# Tuning an antibody against a U-box domain-containing protein

The target was a U-box domain-containing protein from Pentapetalae, possibly a single domain of it: MSELIFCLLAQLCSCADGRAQFLAHSGGMAVVSKRILRVSAVVDDRAVHIFGLIAKFSATKEVLHEMLKVGAVSKLCMVLQADCAKYLKDKVREMLRMHASAWNNSPCIQVYLLTRYPMLQF

The starting antibody Fv, numbered sequentially along each chain, was: VH: EVQLLESGGDLIQPGGSLRLSCAASGVTVDDYDMSWVRQAPGKGLEWVSIISSAGSTYYADSVKGRFTISRDNSKNTLYLQMHSLRAEDTAVYYCAREEGLESMDVWGKGTTVTVSS VL: DIVMTQSPSFLSASVGDRVTITCRASQGISLYLAWYQQKPGKAPKLLIQAVSRLQSGVPSRFSGSGSGTEFTLTISSLQPEDFATYYCQQNLGFLFTFGQGTKVEIK

A model of the two together, with the target as the first chain:
Amino acid sequence: MSELIFCLLAQLCSCADGRAQFLAHSGGMAVVSKRILRVSAVVDDRAVHIFGLIAKFSATKEVLHEMLKVGAVSKLCMVLQADCAKYLKDKVREMLRMHASAWNNSPCIQVYLLTRYPMLQF
Amino acid sequence: EVQLLESGGDLIQPGGSLRLSCAASGVTVDDYDMSWVRQAPGKGLEWVSIISSAGSTYYADSVKGRFTISRDNSKNTLYLQMHSLRAEDTAVYYCAREEGLESMDVWGKGTTVTVSS
Amino acid sequence: DIVMTQSPSFLSASVGDRVTITCRASQGISLYLAWYQQKPGKAPKLLIQAVSRLQSGVPSRFSGSGSGTEFTLTISSLQPEDFATYYCQQNLGFLFTFGQGTKVEIK
Repeated sequence: MSELIFCLLAQLCSCADGRAQFLAHSGGMAVVSKRILRVSAVVDDRAVHIFGLIAKFSATKEVLHEMLKVGAVSKLCMVLQADCAKYLKDKVREMLRMHASAWNNSPCIQVYLLTRYPMLQF
Repeated sequence: EVQLLESGGDLIQPGGSLRLSCAASGVTVDDYDMSWVRQAPGKGLEWVSIISSAGSTYYADSVKGRFTISRDNSKNTLYLQMHSLRAEDTAVYYCAREEGLESMDVWGKGTTVTVSS
Repeated sequence: DIVMTQSPSFLSASVGDRVTITCRASQGISLYLAWYQQKPGKAPKLLIQAVSRLQSGVPSRFSGSGSGTEFTLTISSLQPEDFATYYCQQNLGFLFTFGQGTKVEIK
């Protein structure tokens, strides 16, 4: 059930109008974020895809701040530590790198660095 | 041991095309963000292009629209396809692997591109 | 583009001297600053990443510091093998820039 909903949400976000409607809904990013690492690998794949589309095509300062505020960035960092497929971790790393300046003071950026350098301290 | 070996540098006329190769060993190219960096004779380092491990590509403004970075994972090789070459593209071209804190920890030996009439 | 400006462009020093090279970013780059050493005819070598993290095998006489827009590379006691050109690099995101380089010559 959640898998079908996330497939539909990902399809909606694949075009500019659908993505704009998704972002206009005040709860959309929070709902997608909360399900990461909570339901299934299919939901994780679709959720990461949705945030990837947002990060690539709709990354205003307001949207990037909202991603941080709803915990989406923290969830993406958790994907790097979880038992997830390489391709998914690669997508997450790219997003975190792409917008590191917007999220730089977040504790989850430190976690991203630790998955590459386990003994690194800030 | 990780090694990067560039090839394909040549003498070519302005407006010409050239493809550089970077053969990797001891590493899988799609596990890393991979870059091309160039250095004109007697000048400093200039970043040219990167391909992320996810496959996304980025370019310096000076080469955007003329150069294309790619990789062939079956050959474990990085490429730089160059078109519309200009005299200012004359340089040694290095490929580099990024690791850790987004730094280029492994470099090839370089391959020389000379663009002159 | 984030412009990286190094000073000095050239530096002449004696073996044993303390050498300091500075690098200024045109905007804040957080910890995304690396230092490279390049000897004539050779590829660059990574010395320091994340402002202050020495790469494995780099002598402890090399150190990095700074934050925000102002960064330094220090060689505490210059050795003959440290004759080289040094580059800083910002690597925030995917559009990198290098400083113009600092050539260190031994007197």

All structures and outcomes here came from computational prediction, and real binding may differ.

## Step 1: CDR-H3 and CDR-L1

Changing heavy-chain Glu102 to Phe and light-chain Tyr32 to Ser was predicted to be severely damaging. The glutamate had formed a salt bridge with target Arg97, and the tyrosine had rested on target Ala100. No reliable complex emerged, so the starting design remained the reference, the best so far.

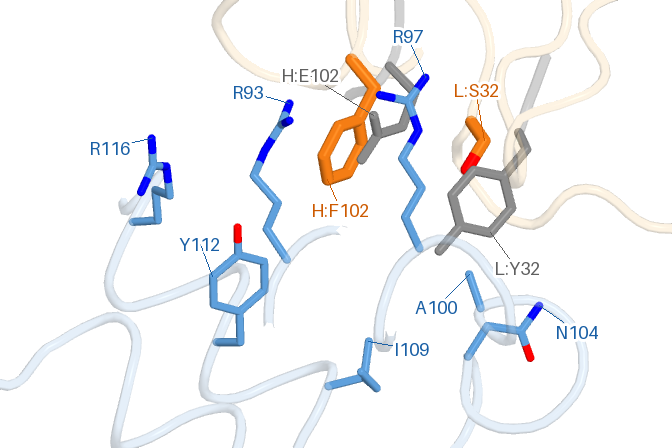
Heavy-chain Glu102 to Phe and light-chain Tyr32 to Ser near target Arg97 and Ala100, with old side chains gray, new ones orange and target residues blue. Dashes in these pictures mark polar contacts in a single prediction; only those that persist from model to model count as bonds in the text.

## Step 2: CDR-H3

Heavy-chain Glu102 to Val, alone, was predicted to be beneficial and became the reference. Valine gave up the salt bridge and only grazed target Leu120, but heavy-chain Ala54 and Glu99 gained packing on target Lys91 and Tyr117, respectively. A compact, uncharged residue may have let the surrounding loops settle better.

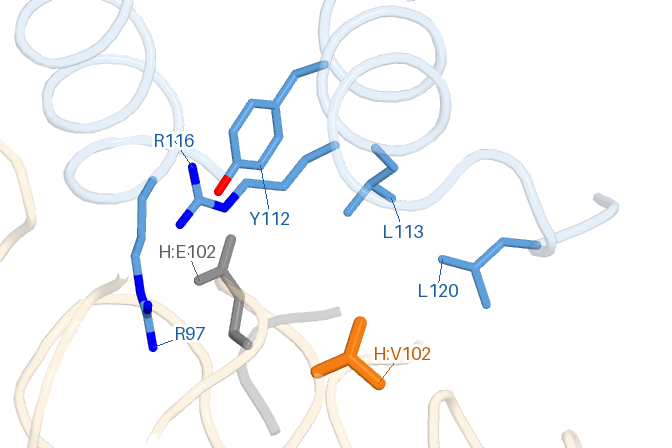
Heavy-chain Glu102 to Val, with target Arg97, Leu113 and Leu120.

## Step 3: CDR-H2

The prediction for heavy-chain Ser53 to Gly was deleterious, and serine stayed. It had hydrogen-bonded to target Asp90, which glycine hardly reached. Losing a hydroxyl well suited to that carboxylate probably explained the decline.

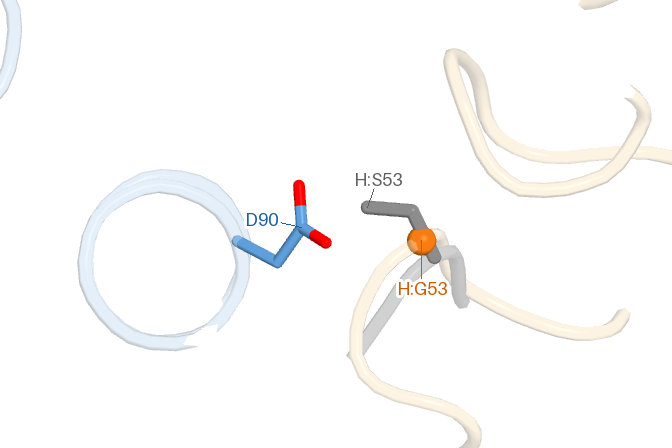
Heavy-chain Ser53 to Gly beside target Asp90.

## Step 4: CDR-H3 and CDR-L2

Heavy-chain Leu101 to Ser with light-chain Arg53 to Phe was predicted to be damaging, leaving the reference unchanged. Serine made backbone hydrogen bonds to target Arg97 and Arg116 but lost leucine's packing on target Tyr112 and Leu113. Phenylalanine added contact with target Met119, apparently too little to compensate.

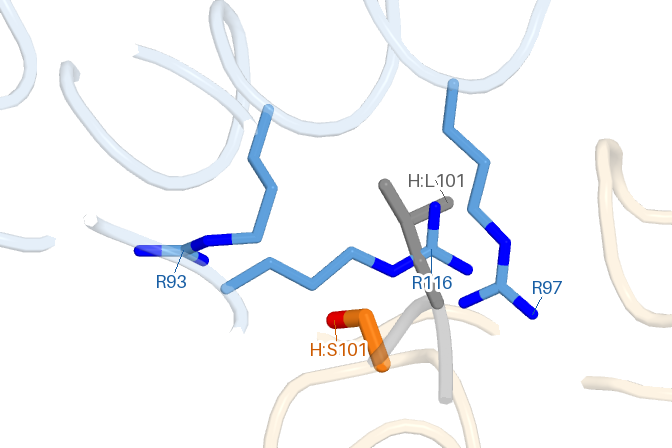
Heavy-chain Leu101 to Ser near target Arg97 and Arg116, with the old binder overlaid on the new pose.

## Step 5: CDR-H2 and CDR-H3

Together, heavy-chain Ala54 to Tyr and Leu101 to Gln were predicted to be deleterious and were dropped. Tyrosine touched target Asp90, Lys91 and Glu94, just as alanine had. Glutamine, like serine before it, lost target Tyr112 and Leu113, suggesting that this patch needed a hydrophobic partner.

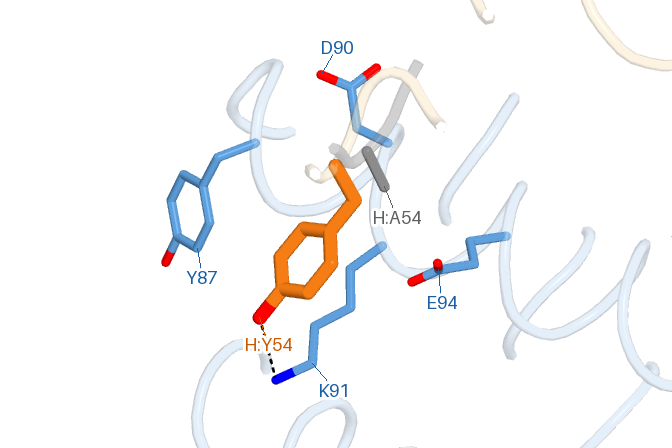
Heavy-chain Ala54 to Tyr, with target Asp90, Lys91 and Glu94.

## Step 6: CDR-H1 and CDR-H2

Heavy-chain Asp33 to Tyr plus Ser53 to Thr had a strongly damaging predicted effect and was discarded. No dependable pose was found. Removing aspartate's salt bridge to target Arg97, or crowding the hydrogen bond to target Asp90 with threonine's methyl group, could have been responsible.

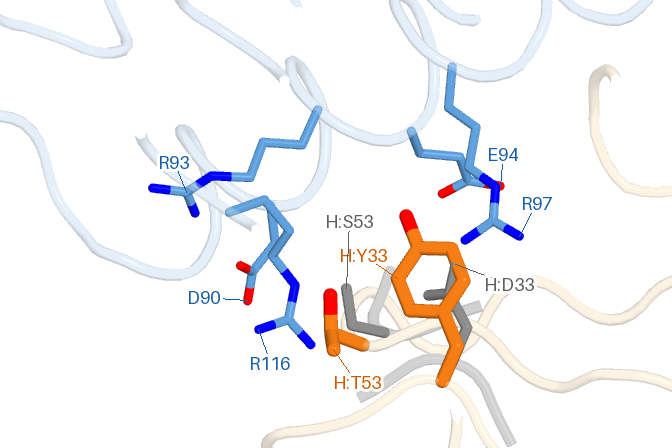
Heavy-chain Asp33 to Tyr and Ser53 to Thr near target Arg97 and Asp90.

## Step 7: CDR-L1

Light-chain Leu31 to Tyr was predicted to be neutral, so the reference kept leucine. Tyrosine preserved packing on target Phe122, reached target Leu113 and hydrogen-bonded to target Asn104. Meanwhile, heavy-chain contacts with target Arg116 and Tyr117 were reshuffled, perhaps offsetting those gains.

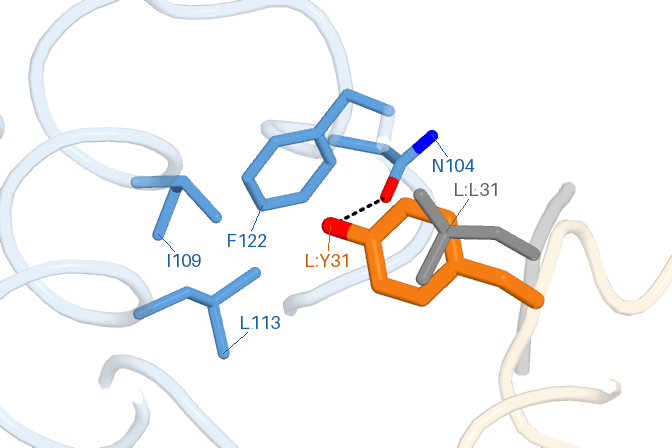
Light-chain Leu31 to Tyr among target Asn104, Leu113 and Phe122.

## Step 8: CDR-L1 and CDR-L2

Combining light-chain Leu31 to Asp with Arg53 to His was predicted to be deleterious, and neither was retained. Histidine still lay against target Leu120, but aspartate lost target Phe122 and found no lasting partner. A small charged group probably suited that nonpolar surface poorly.

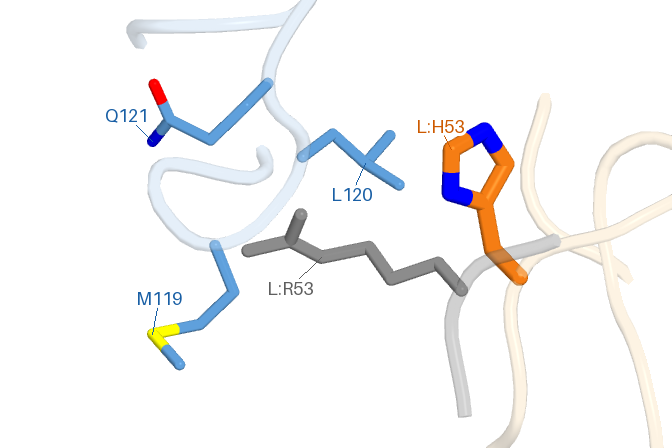
Light-chain Arg53 to His, with target Met119, Leu120 and Gln121.

## Step 9: CDR-H1 and CDR-H3

For heavy-chain Tyr32 to Phe with Glu98 to Ser, the prediction was severely damaging, and the reference stood. Tyrosine had only brushed target Arg116, whereas glutamate had formed a salt bridge with target Arg97. Serine may have been too short to engage that arginine, though no trustworthy pose was available to check.

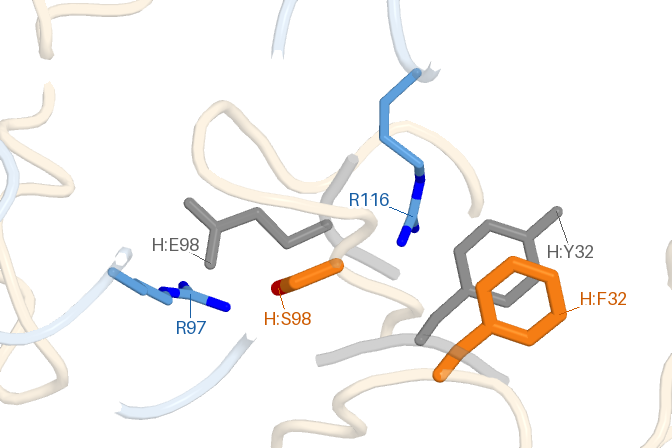
Heavy-chain Tyr32 to Phe and Glu98 to Ser near target Arg116 and Arg97.

## Step 10: CDR-L1 and CDR-L3

Light-chain Leu31 to Asn and Phe96 to Tyr were jointly predicted to be damaging and were set aside. Tyrosine kept phenylalanine's packing on target Arg97 and added a hydrogen bond. Asparagine, like aspartate earlier, lost target Phe122, which seemed the likelier cost.

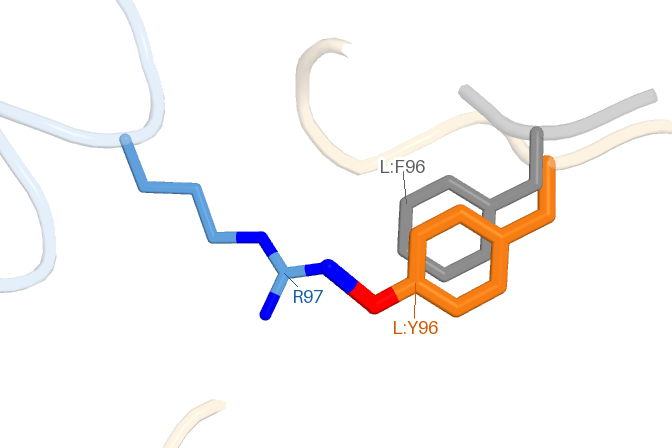
Light-chain Phe96 to Tyr beside target Arg97.

## Step 11: CDR-H1 and CDR-H2

Heavy-chain Asp31 to Glu with Ser52 to Asn was predicted to be highly deleterious and went no further. Aspartate had formed a salt bridge with target Lys86, and serine a hydrogen bond with target Glu94. The new complex could not be placed reliably, hinting that one or both sites had little room for longer side chains.

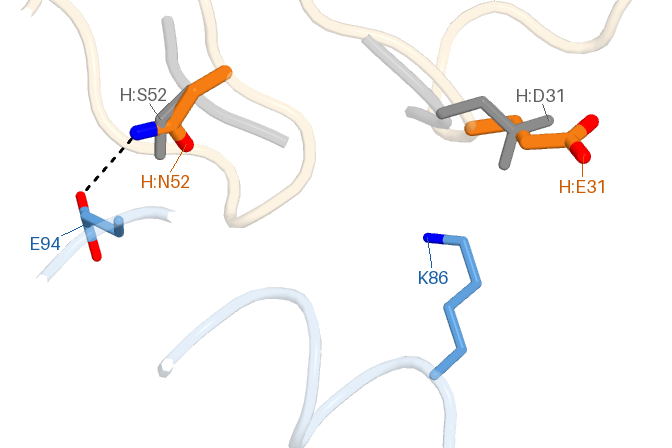
Heavy-chain Asp31 to Glu and Ser52 to Asn near target Lys86 and Glu94.

## Step 12: CDR-H2 and CDR-L1

Heavy-chain Ala54 to Leu with light-chain Ser30 to Gly was predicted to be highly advantageous, giving a new reference. Leucine kept alanine's contacts and extended to target Tyr87. Glycine skimmed target Asn104 and Asn105, where serine had held no stable contact.

The pose shifted, bringing heavy-chain Leu101 against target Arg93 and Leu96, and light-chain Leu31 against target Gln110. Added bulk and a more flexible loop may both have helped, but neither substitution was tested alone.

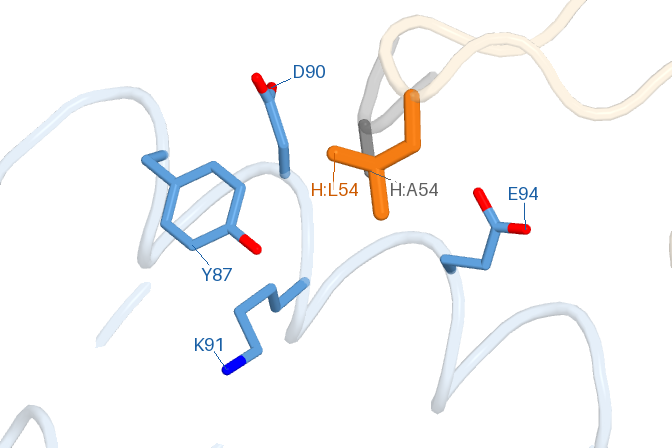
Heavy-chain Ala54 to Leu, with target Tyr87, Asp90, Lys91 and Glu94.

## Step 13: CDR-H2 and CDR-L1

A strongly deleterious effect was predicted for heavy-chain Tyr58 to Trp with light-chain Tyr32 to Gly, and both were rejected. Tryptophan packed on target Arg97, whereas its predecessor had just grazed target Glu94. Glycine, however, abandoned the ring's contacts with target Ala100, Asn104, Ile109 and Leu113, probably the decisive loss.

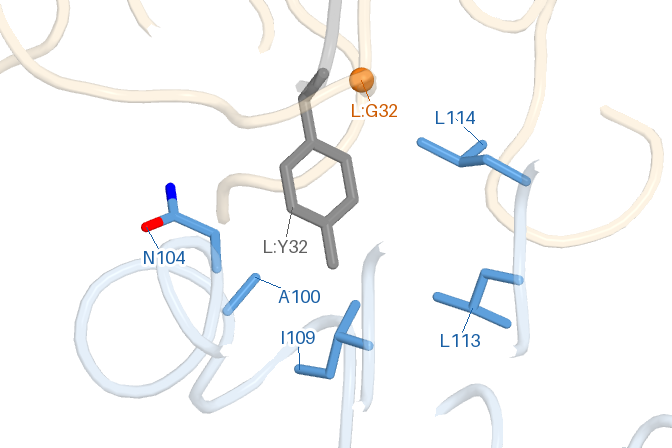
Light-chain Tyr32 to Gly, with target Ala100, Asn104, Ile109 and Leu113.

## Step 14: CDR-H3 and CDR-L1

Heavy-chain Glu98 to Gln plus light-chain Gly30 to Ala was predicted to be severely damaging, so the reference held. Glutamine lost the salt bridge to target Arg97 and scarcely touched it, while alanine pressed against target Asn104. Either weaker engagement of the arginine or a stiffer light-chain loop might have hurt.

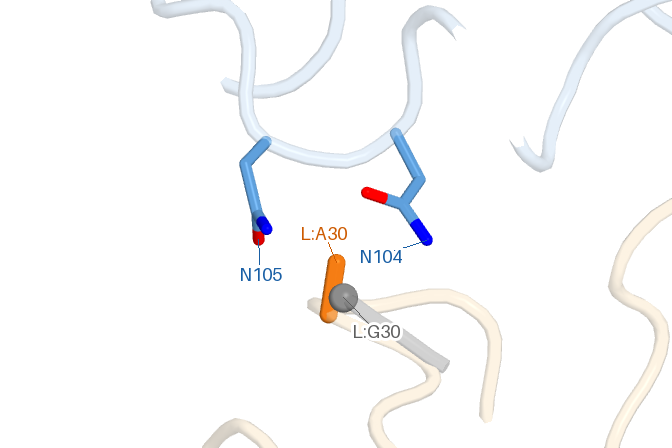
Light-chain Gly30 to Ala beside target Asn104 and Asn105.

## Step 15: CDR-H1 and CDR-H3

Heavy-chain Tyr32 to Asp and Glu98 to Phe were together predicted to be beneficial and were carried forward. Neither residue at position 32 held a lasting contact. Phenylalanine replaced the salt bridge with packing on target Arg97, while heavy-chain Val102 and light-chain Leu31 gained target Leu113.

Aromatic rings can stack against arginine, which might explain why this pair fared better than those containing serine or glutamine at 98. The aspartate could also have contributed.

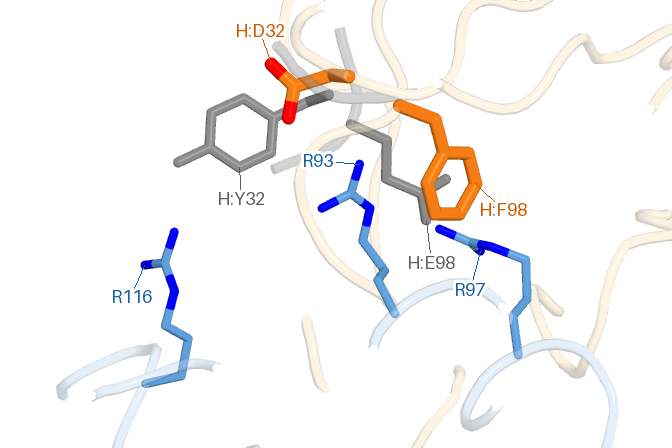
Heavy-chain Tyr32 to Asp and Glu98 to Phe, with target Arg93, Arg97 and Arg116.

## Step 16: CDR-L1 and CDR-L3

Light-chain Ile29 to Gln with Asn91 to Glu was predicted to be deleterious and was not adopted. Position 29 still only brushed target Asn104, and position 91 lost its faint contact with target Arg97. The harm may have been indirect, since heavy-chain Phe98 lost target Arg97 and heavy-chain Glu99 lost its bonds to target Arg116 and Tyr117.

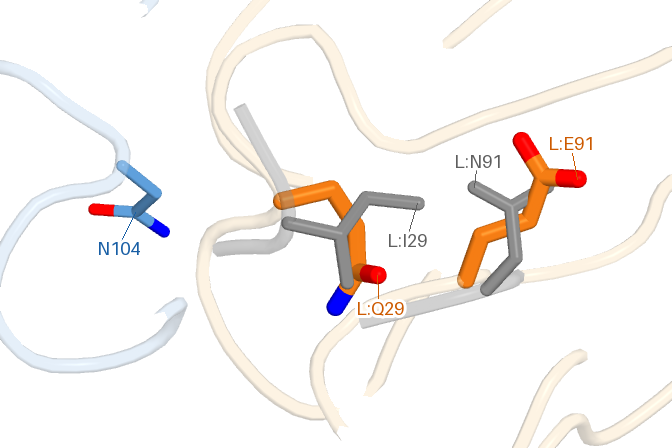
Light-chain Ile29 to Gln and Asn91 to Glu, with target Asn104.

## Step 17: CDR-L1

On its own, light-chain Tyr32 to Lys was predicted to be strongly damaging, and tyrosine stayed. Lysine retained target Leu113 but lost target Ala100, Asn104 and Ile109. Along with the serine and glycine variants, this suggested that the site needed a broad ring.

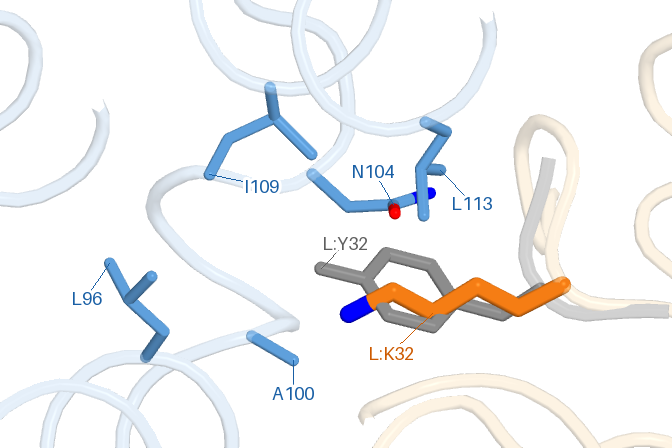
Light-chain Tyr32 to Lys, with target Ala100, Asn104, Ile109 and Leu113.

## What this target wants

The best design came from step 15 and was predicted to be far better than the start. It carried heavy-chain Asp32, Leu54, Phe98 and Val102, plus light-chain Gly30: VH: EVQLLESGGDLIQPGGSLRLSCAASGVTVDDDDMSWVRQAPGKGLEWVSIISSLGSTYYADSVKGRFTISRDNSKNTLYLQMHSLRAEDTAVYYCARFEGLVSMDVWGKGTTVTVSS VL: DIVMTQSPSFLSASVGDRVTITCRASQGIGLYLAWYQQKPGKAPKLLIQAVSRLQSGVPSRFSGSGSGTEFTLTISSLQPEDFATYYCQQNLGFLFTFGQGTKVEIK

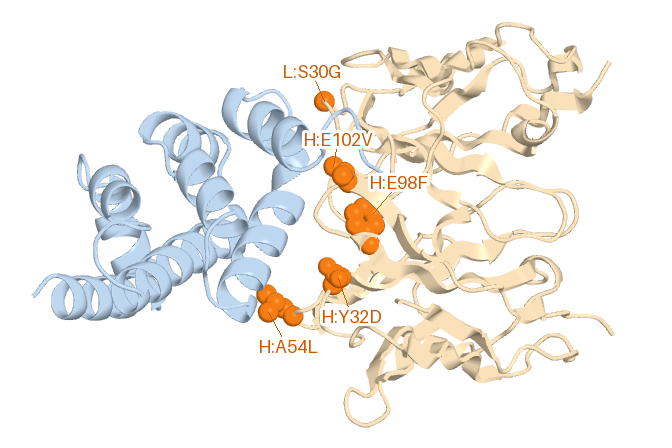
The whole final complex, with the target pale blue, the binder pale orange and side chains that differ from the start as orange spheres.

The predictions favored surrounding target Arg97 with both charge and aromatic packing: heavy-chain Asp33 supplied the salt bridge, while heavy-chain Phe98 and light-chain Phe94 supplied rings. Along the same helix, they favored small hydroxyls at heavy-chain 52, 53 and 56 for target Asp90 and Glu94, with leucine packing alongside at 54. Heavy-chain Asp31 and Glu99 met target Lys86 and Arg116, respectively.

Around target Leu113, the preference was for nonpolar surface: heavy-chain Leu101, a compact heavy-chain Val102, leucine or tyrosine at light-chain 31, and especially light-chain Tyr32.

The predictions argued against replacing that tyrosine with small or charged residues, or removing the hydroxyl of heavy-chain Ser53. With less certainty, because the substitutions came in pairs, they also disfavored small polar residues at light-chain 31, serine or glutamine at heavy-chain 98 and 101, and enlarging the short polar side chains at heavy-chain 31, 33, 52 and 53.